# Reshaping a minibinder against an Aha1-like protein

The starting design is a 63-residue minibinder: a short loop followed by two helices. Its target is the Activator of Hsp90 ATPase homologue 1/2-like C-terminal domain-containing protein from Bacillales. All structures and binding effects here are computed, not measured.

Target sequence: MKKPTFVYPIYIATTPEKLWEALTSGEVTKKYHFGCQVQSDWQEGSIVKYLLEDGRITDHGNVLKCEPLHLLSFTWNMTGDETPREHPTRVTFVLQPMDDSTVKLTLKHEDLVETDFVYDDNTFEGLNNGWPAILSNLKSLLETGRTLPPISVDWDN

Starting binder: PVVIGPFFMSGSYLRFLQERIKEIEESGDTSEAAQAELAEARRKADNMLKFYREMQAVMRAAQ

Modelled complex:
């Protein structure tokens, strides 16, 4: 039985160096990734953690492959996730320079299960809705210096 | 304004558990198997909700 995969390519007016920094530096991820700072030595097998401002771990995993400026892959475990899984899911970022000023970034999230996807026009739940929101903020940050305006969800209602 | 939190990436498993809990409760099934399933579903749902609420609180305080 083949497990679901989420694939989401975007094009960003940036350099591979700036994009790589945005994926690997907690100082940058905190700006576009829900306030979470990534922390890792970025060597194969190293621990990867995403941390909230108070130090709580939201997600963690291990580096599977790290090819600077080209490919970053690591396992993904969400804290508190009780979803039945045979093994951790896998996140892969592929960076492809298109020209001197544009990089294609492809996010792949593999070994998912059906409940990881939410098909509702009015929700941000599910990996299929969360990743585009994160990546849209990343694109805005790299192209303009600013993320998108915050979107009101459960906290205001 | 709100920051979309990491819990939206968790998908719909929590809702599945909540629906299953409701289904068992409304069925009136008192069998040992049904009650064991109910207890486990409640434990999982409570654990997921605890982490989601804690993370939401941290994100609200950071705004």
């Amino acid at each position: 039985m083949k497990k679901p995969t989420f694939v989401y390519p975007i094009y960003i007016a940036t350099t591979p160096e700036k994009l790589w920094e945005a994926l690997t530096s907690g100082e940058v991820t905190k700006k576009y990734h829900f306030g979470c700072q990534v922390q890792s030595d970025w060597q194969e097998g190293s621990i990867v953690k995403y941390l909230l401002e108070d130090g709580r771990i939201t997600d963690h995993g291990n580096v599977l492959k790290c090819e600077p400026l080209h490919l970053l892959s690591f396992t993904w475990n969400m804290t508190g996730d009780e979803t039945p899984r045979e093994h951790p899911t896998r996140v892969t970022f592929v960076l492809q320079p298109m020209d001197d000023s544009t990089v294609k970034l492809t996010l792949k999230h593999e070994d998912l299960v059906e409940t990881d996807f939410v098909y509702d026009d009015n929700t941000f739940e599910g990996l299929n809705n969360g990743w585009p929101a994160i990546l849209s903020n990343l694109k805005s940050l790299l192209e303009t210096g600013r993320t998108l305006p915050p979107i009101s969800v459960d906290w205001d209602n | 304004p709100v920051v979309i939190g990491p819990f939206f990436m968790s998908g719909s498993y929590l809702r599945f558990l909540q629906e299953r809990i409701k289904e068992i409760e409304e069925s009136g099934d008192t069998s040992e198997a049904a009650q064991a399933e109910l207890a486990e579903a409640r434990r999982k749902a409570d654990n997921m909700l605890k982490f989601y609420r804690e993370m939401q609180a941290v994100m609200r305080a950071a705004q």

The binder's Ile4, Phe8 and Met9 cover a hydrophobic patch around target Phe34, Phe124 and Trp131. Helix 2 runs past target Glu82, Thr79 and Leu52, while binder Arg15 and Glu54 form salt bridges with target Glu125 and Arg56, respectively.

Each mutant makes substitutions in the best binder so far, the incumbent, and is compared with it.

## 1. F51T

Problem: Phe51, in helix 2, rests against target Thr79 and Gly80. What does a smaller, polar side chain do?

Solution: Predicted binding is stronger, and F51T is carried forward. Thr51 keeps both neighbours as the binder shifts, and binder Met9 gains a backbone hydrogen bond to target Phe124. Less bulk may let the helix settle against this loop.

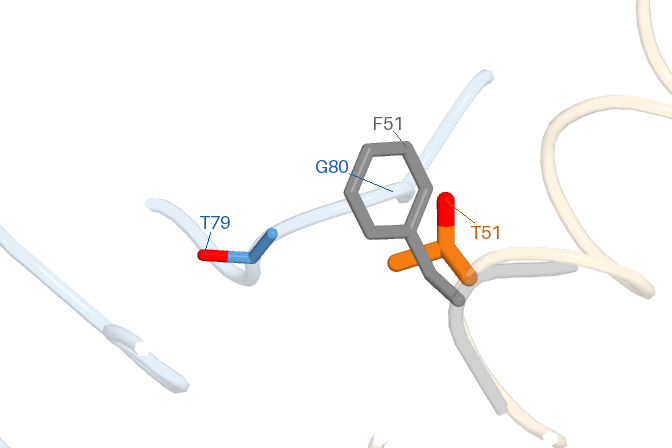
F51T beside target Thr79 and Gly80, with the old side chain gray, the new one orange and target residues blue. The close-ups each come from a single predicted structure, whose polar contacts are dashed; the text counts only contacts that most of the models share.

## 2. S12H

Problem: Ser12, in helix 1, shares a backbone hydrogen bond with target Thr115. How does histidine fare?

Solution: This mutant is a poorer predicted binder. His12 touches target Thr115 and Val118, but the binder moves, losing backbone bonds to target Thr115, Phe124 and Gly126. The ring probably needs too much room.

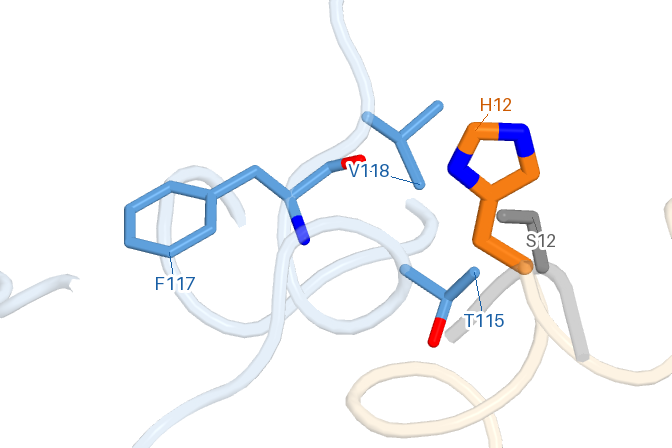
S12H near target Thr115, Phe117 and Val118.

## 3. V2E/E54P/R60Q

Problem: Val2, in the loop, contacts target Phe124 and Ile151; Glu54 and Arg60, in helix 2, pair with target Arg56 and Asp156. What if all three change?

Solution: Predicted binding is about the same, so the incumbent stays. Glu2 finds no stable partner and both salt bridges disappear, suggesting that these contacts are dispensable or that the shifted pose compensates.

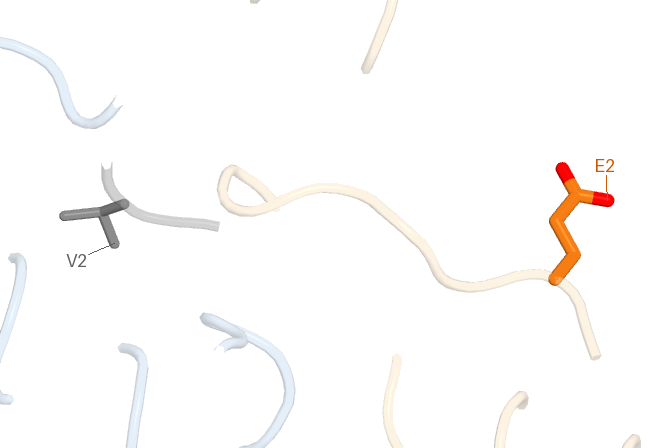
V2E, with the old binder overlaid on the new pose and no target residue close enough to draw.

## 4. P1L/R15K/K44Y

Problem: Pro1 touches target Ser152, Arg15 pairs with target Glu125, and Lys44 lies against target Glu82. What follows from replacing them together?

Solution: Predicted binding is much weaker. Lys15 and Tyr44 keep their partners, while Leu1 reaches target Phe124, Ala133 and Leu148. The binder shifts and loses helix 1 backbone bonds, which may outweigh the new packing, though no single substitution can be blamed.

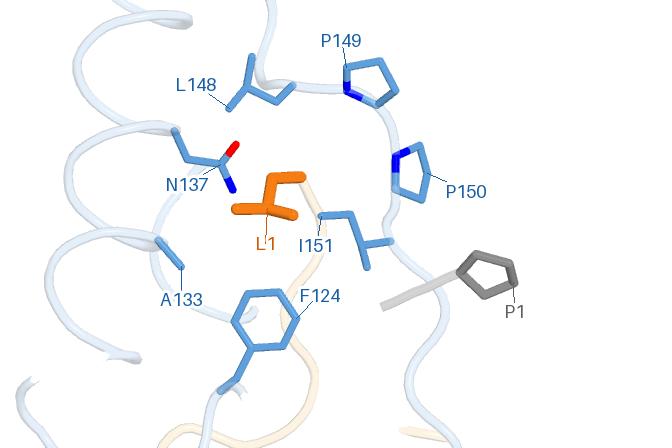
P1L near target Phe124, Ala133, Asn137 and Leu148, with the old binder overlaid on the new pose.

## 5. I4V/N47H/R60A

Problem: Ile4 contacts target Phe124, Val153 and Trp155; Asn47 and Arg60 bond to target Glu82 and Asp156. How does this trio respond to substitution?

Solution: Little changes in predicted binding. Val4 retains only target Val153 and Ala60 disengages. His47 keeps the hydrogen bond and adds packing against target Gly80 and Glu82, possibly offsetting those losses.

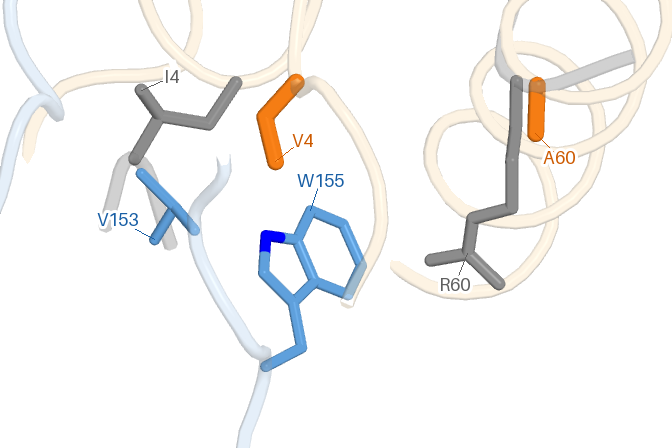
I4V and R60A with target Val153 and Trp155, the old binder overlaid on the new pose.

## 6. F8Y

Problem: Phe8, in helix 1, sits against target Phe34 and Phe124. Does adding a hydroxyl matter?

Solution: The mutant is a comparable predicted binder. Tyr8 hydrogen-bonds to target Thr123 and Phe124, but the pose shifts and binder Met9 and Ser10 lose their backbone bonds. It looks like an even trade.

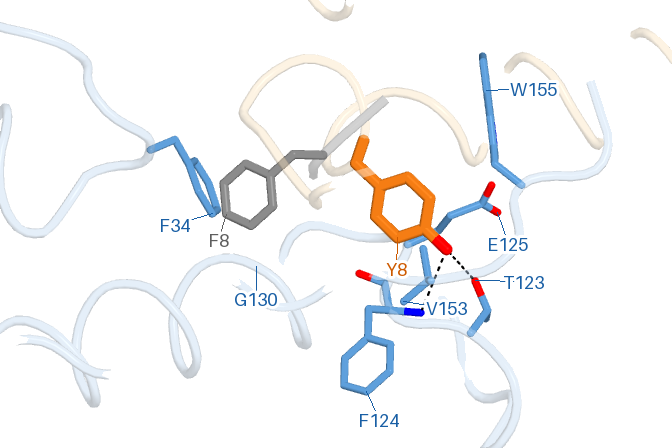
F8Y among target Phe34, Thr123, Phe124 and Trp155.

## 7. V2K

Problem: Val2 packs beside target Phe124 and shares a backbone bond with target Ser152. What does a positive charge do here?

Solution: Predicted binding holds roughly steady. Lys2 makes no lasting contact, again suggesting that the valine's packing contributes little.

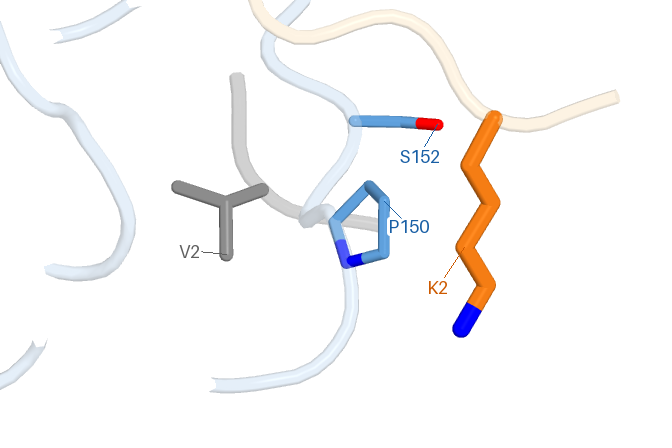
V2K near target Pro150 and Ser152, with the old binder overlaid on the new pose.

## 8. F8I

Problem: Does Phe8 need its aromatic ring against target Phe34 and Phe124?

Solution: Apparently not, since predicted binding is essentially unchanged. Ile8 touches both residues, so a branched hydrophobic side chain seems sufficient.

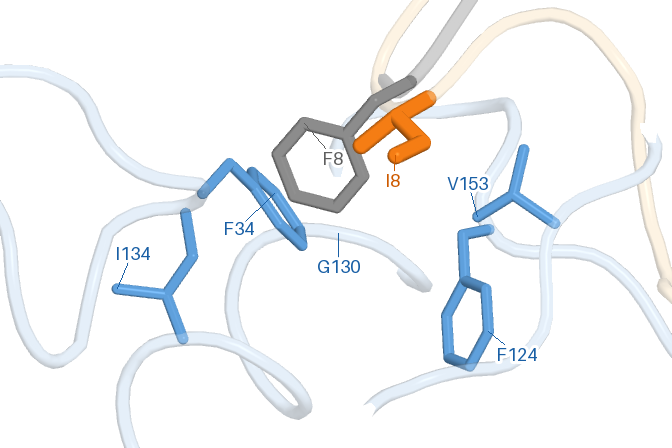
F8I beside target Phe34, Phe124 and Ile134.

## 9. V2T

Problem: Val2 lies against target Asn122, Thr123, Phe124 and Ile151. What about a polar residue of similar shape?

Solution: The mutant and incumbent are similar predicted binders. Thr2 moves to target Asp154, which also forms a backbone bond with binder Val3. This end of the loop appears adaptable.

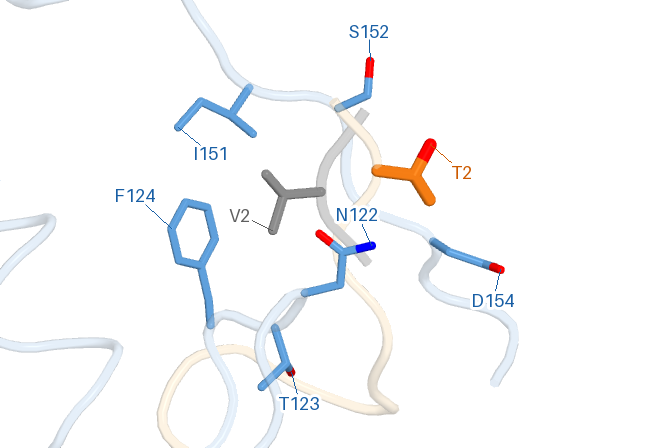
V2T with target Asn122, Phe124, Ile151 and Asp154.

## 10. S12Q

Problem: Ser12 still bonds to the backbone of target Thr115. How does flexible glutamine compare?

Solution: It weakens predicted binding. Gln12 reaches the backbone of target Phe117, but the binder shifts and loses its backbone bonds to target Phe124 and Gly126. As with histidine, size is the likely difficulty.

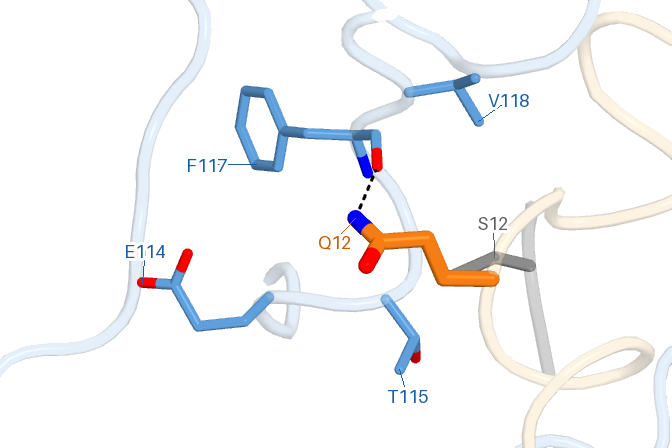
S12Q near target Thr115, Phe117 and Val118.

## 11. S10H/Y13Q/T51G

Problem: Ser10 shares a backbone bond with target Gly126, Tyr13 covers target Glu82 through Pro84, and Thr51 meets target Thr79 and Gly80. What happens when both helices change?

Solution: The result is a much poorer predicted binder, with no reliable placement on the target. Trimming two side chains that face one target loop may remove support, but there are no dependable contacts to confirm this.

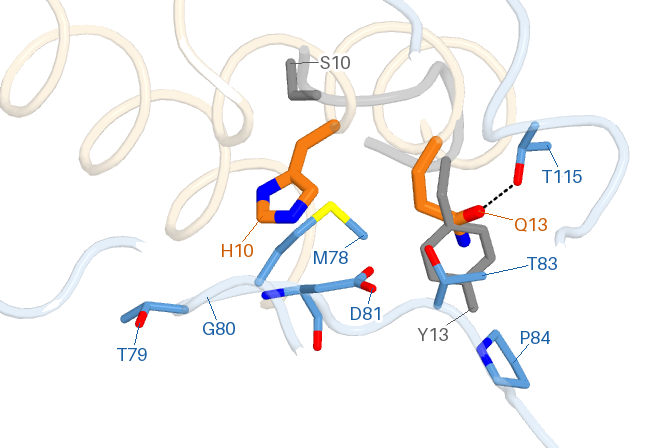
Y13Q and S10H with target Met78, Asp81, Thr83 and Pro84.

## 12. S10N

Problem: Ser10, in helix 1, meets target Gly126 through its backbone. What does an amide side chain change?

Solution: This is a better predicted binder, and S10N joins F51T in the incumbent. Asn10 packs against target Met78 and hydrogen-bonds to target Asp59. The pose shifts, giving binder Val2 a backbone bond to target Val153. The longer reach and new seating may both help, despite some lost backbone bonds in helix 1.

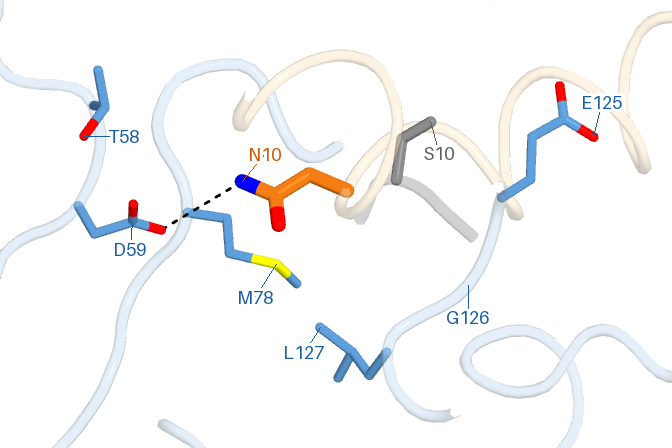
S10N among target Asp59, Met78 and Gly126.

## 13. G5L/F8W/V58I

Problem: Gly5, in the loop, grazes target Phe34; Phe8 now contacts target Glu125, Val153 and Trp155; Val58 meets target Leu52 and Asp54. What if all three grow?

Solution: Predicted binding becomes far weaker. Leu5 reaches target Trp155 and Ile58 keeps its neighbours, but Trp8 makes only glancing contact and binder Val2 loses its hold. Added bulk may unseat the loop, although the individual effects are not separated.

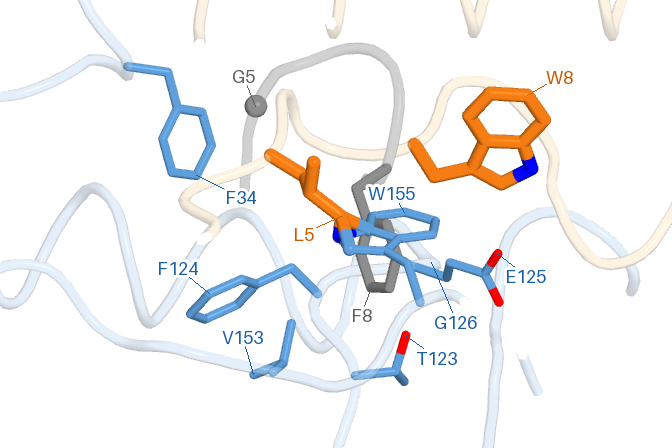
F8W and G5L near target Phe34, Phe124 and Trp155.

## 14. F7I/M9W/N10F

Problem: In helix 1, Phe7 touches target Trp155, Met9 nestles among target Phe34, Leu127, Trp131 and Ile134, and Asn10 meets target Asp59 and Met78. How does a different hydrophobic surface fare?

Solution: The mutant is a poorer predicted binder. Ile7 disengages, Trp9 trades target Phe34 for Trp76 and Met78, and Phe10 lies along target Thr79 through Asp81. That polar loop may suit phenylalanine poorly, but any of the substitutions could contribute.

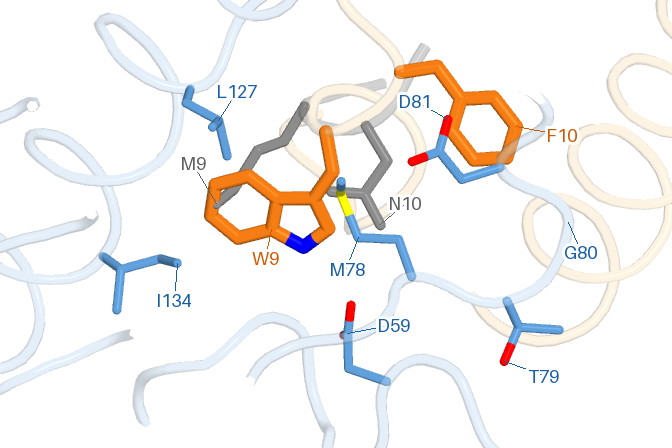
M9W and N10F with target Met78, Asp81, Leu127 and Ile134.

## 15. S12G

Problem: Ser12 now hydrogen-bonds to the backbone of target Thr115. What if its side chain goes?

Solution: Predicted binding stays about level, and the incumbent remains. Gly12 only brushes the target, and binder Asn10 exchanges its bond to target Asp59 for contact with target Asp81. Neither hydrogen bond seems essential.

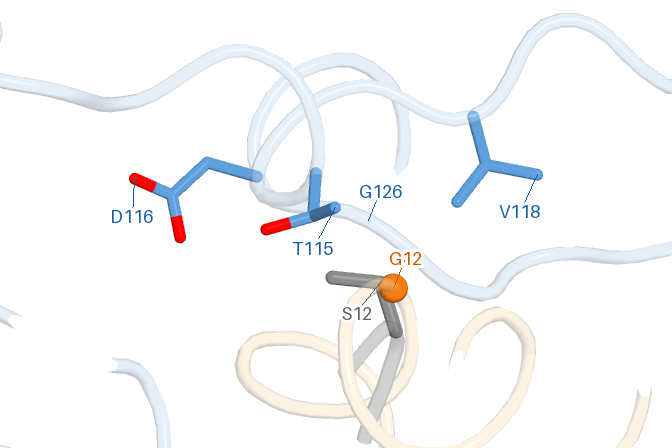
S12G near target Thr115, Val118 and Gly126.

## 16. Q18H

Problem: Gln18, farther along helix 1, hydrogen-bonds to target Asn157. Can histidine take its place?

Solution: With histidine, predicted binding is weaker. His18 has no stable partner, and binder Arg53 also loses its bond to target Asn157. The ring probably cannot match glutamine's flexible reach.

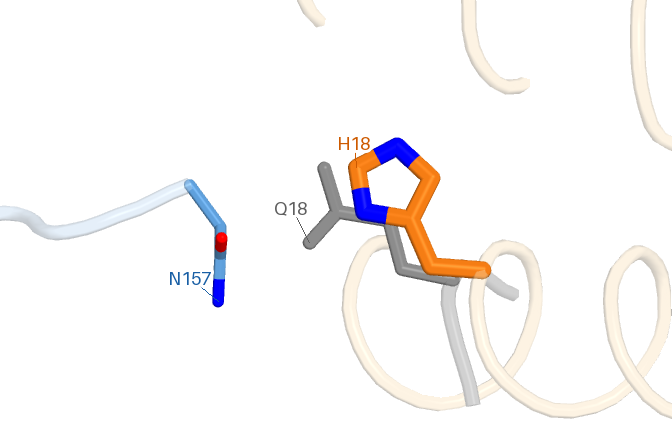
Q18H beside target Asn157.

## 17. G5S

Problem: Gly5 lightly touches target Phe34, just before helix 1. What does a small side chain do?

Solution: It makes a far poorer predicted binder. Ser5 still only grazes target Phe34, but binder Ile4 loses its backbone bond to target Ile151, and binder Met9 loses target Trp131. Glycine may permit a backbone turn that positions both, which would also fit the mutant containing G5L.

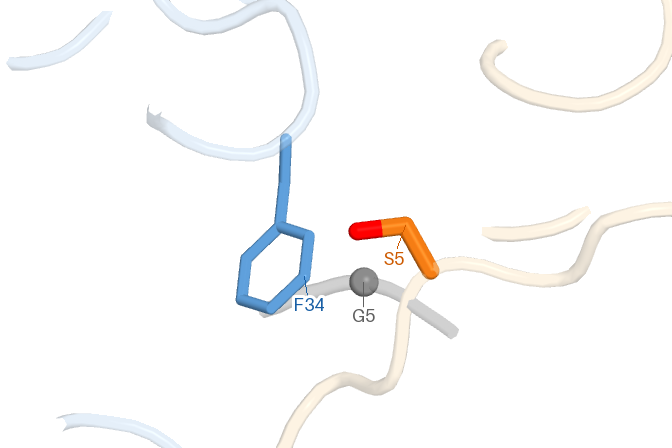
G5S beside target Phe34.

## 18. G11M/S12G/Y52F

Problem: In helix 1, Gly11 has no regular partner and Ser12 bonds to target Thr115; Tyr52, in helix 2, rests on target Trp155. How do these substitutions combine?

Solution: Predicted binding is stronger, and all three are kept. Met11 packs against target Glu125 and Trp155, Phe52 retains that tryptophan, and Gly12 makes only faint contact. Since S12G alone changes little, better packing around the tryptophan is a plausible cause, though neither Met11 nor Phe52 is tested separately.

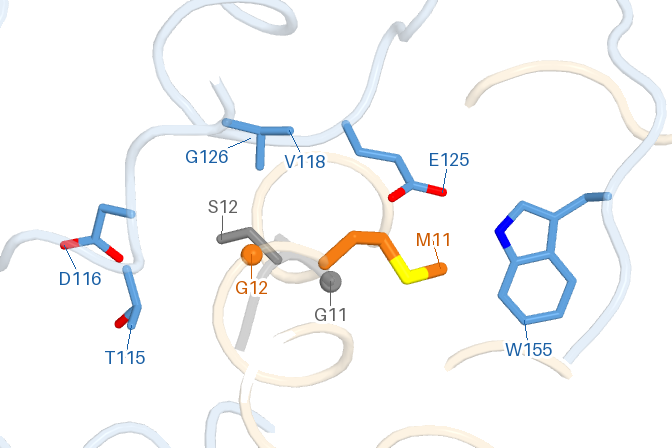
S12G and G11M with target Thr115, Val118, Glu125 and Trp155.

## What this target wants

The best design overall carries S10N/G11M/S12G/F51T/Y52F. It is a far better predicted binder than the start, with a confidently modelled interface.

Final binder: PVVIGPFFMNMGYLRFLQERIKEIEESGDTSEAAQAELAEARRKADNMLKTFREMQAVMRAAQ

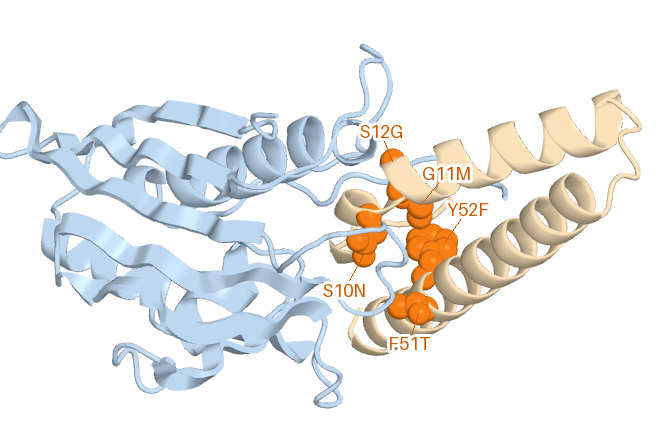
The final complex, with the target pale blue, the binder pale orange and side chains that differ from the start as orange spheres.

The predictions favor a hydrophobic centre, with binder Ile4 and Met9 around target Phe34 and Phe8 against target Phe124. Position 8 also accepts isoleucine or tyrosine in an earlier incumbent. Around this centre, they favor binder Asn10 beside target Met78, compact Thr51 against target Thr79 and Gly80, and glutamine at position 18. Nonpolar side chains at binder positions 11 and 52 appear to suit target Trp155.

The modelled interface does best with glycine at binder position 5 and serine or glycine at 12, while position 2 tolerates polar and charged residues. The clearest things to avoid are a side chain at 5 and bulk at 12, both of which appear to disturb contacts made by their neighbours.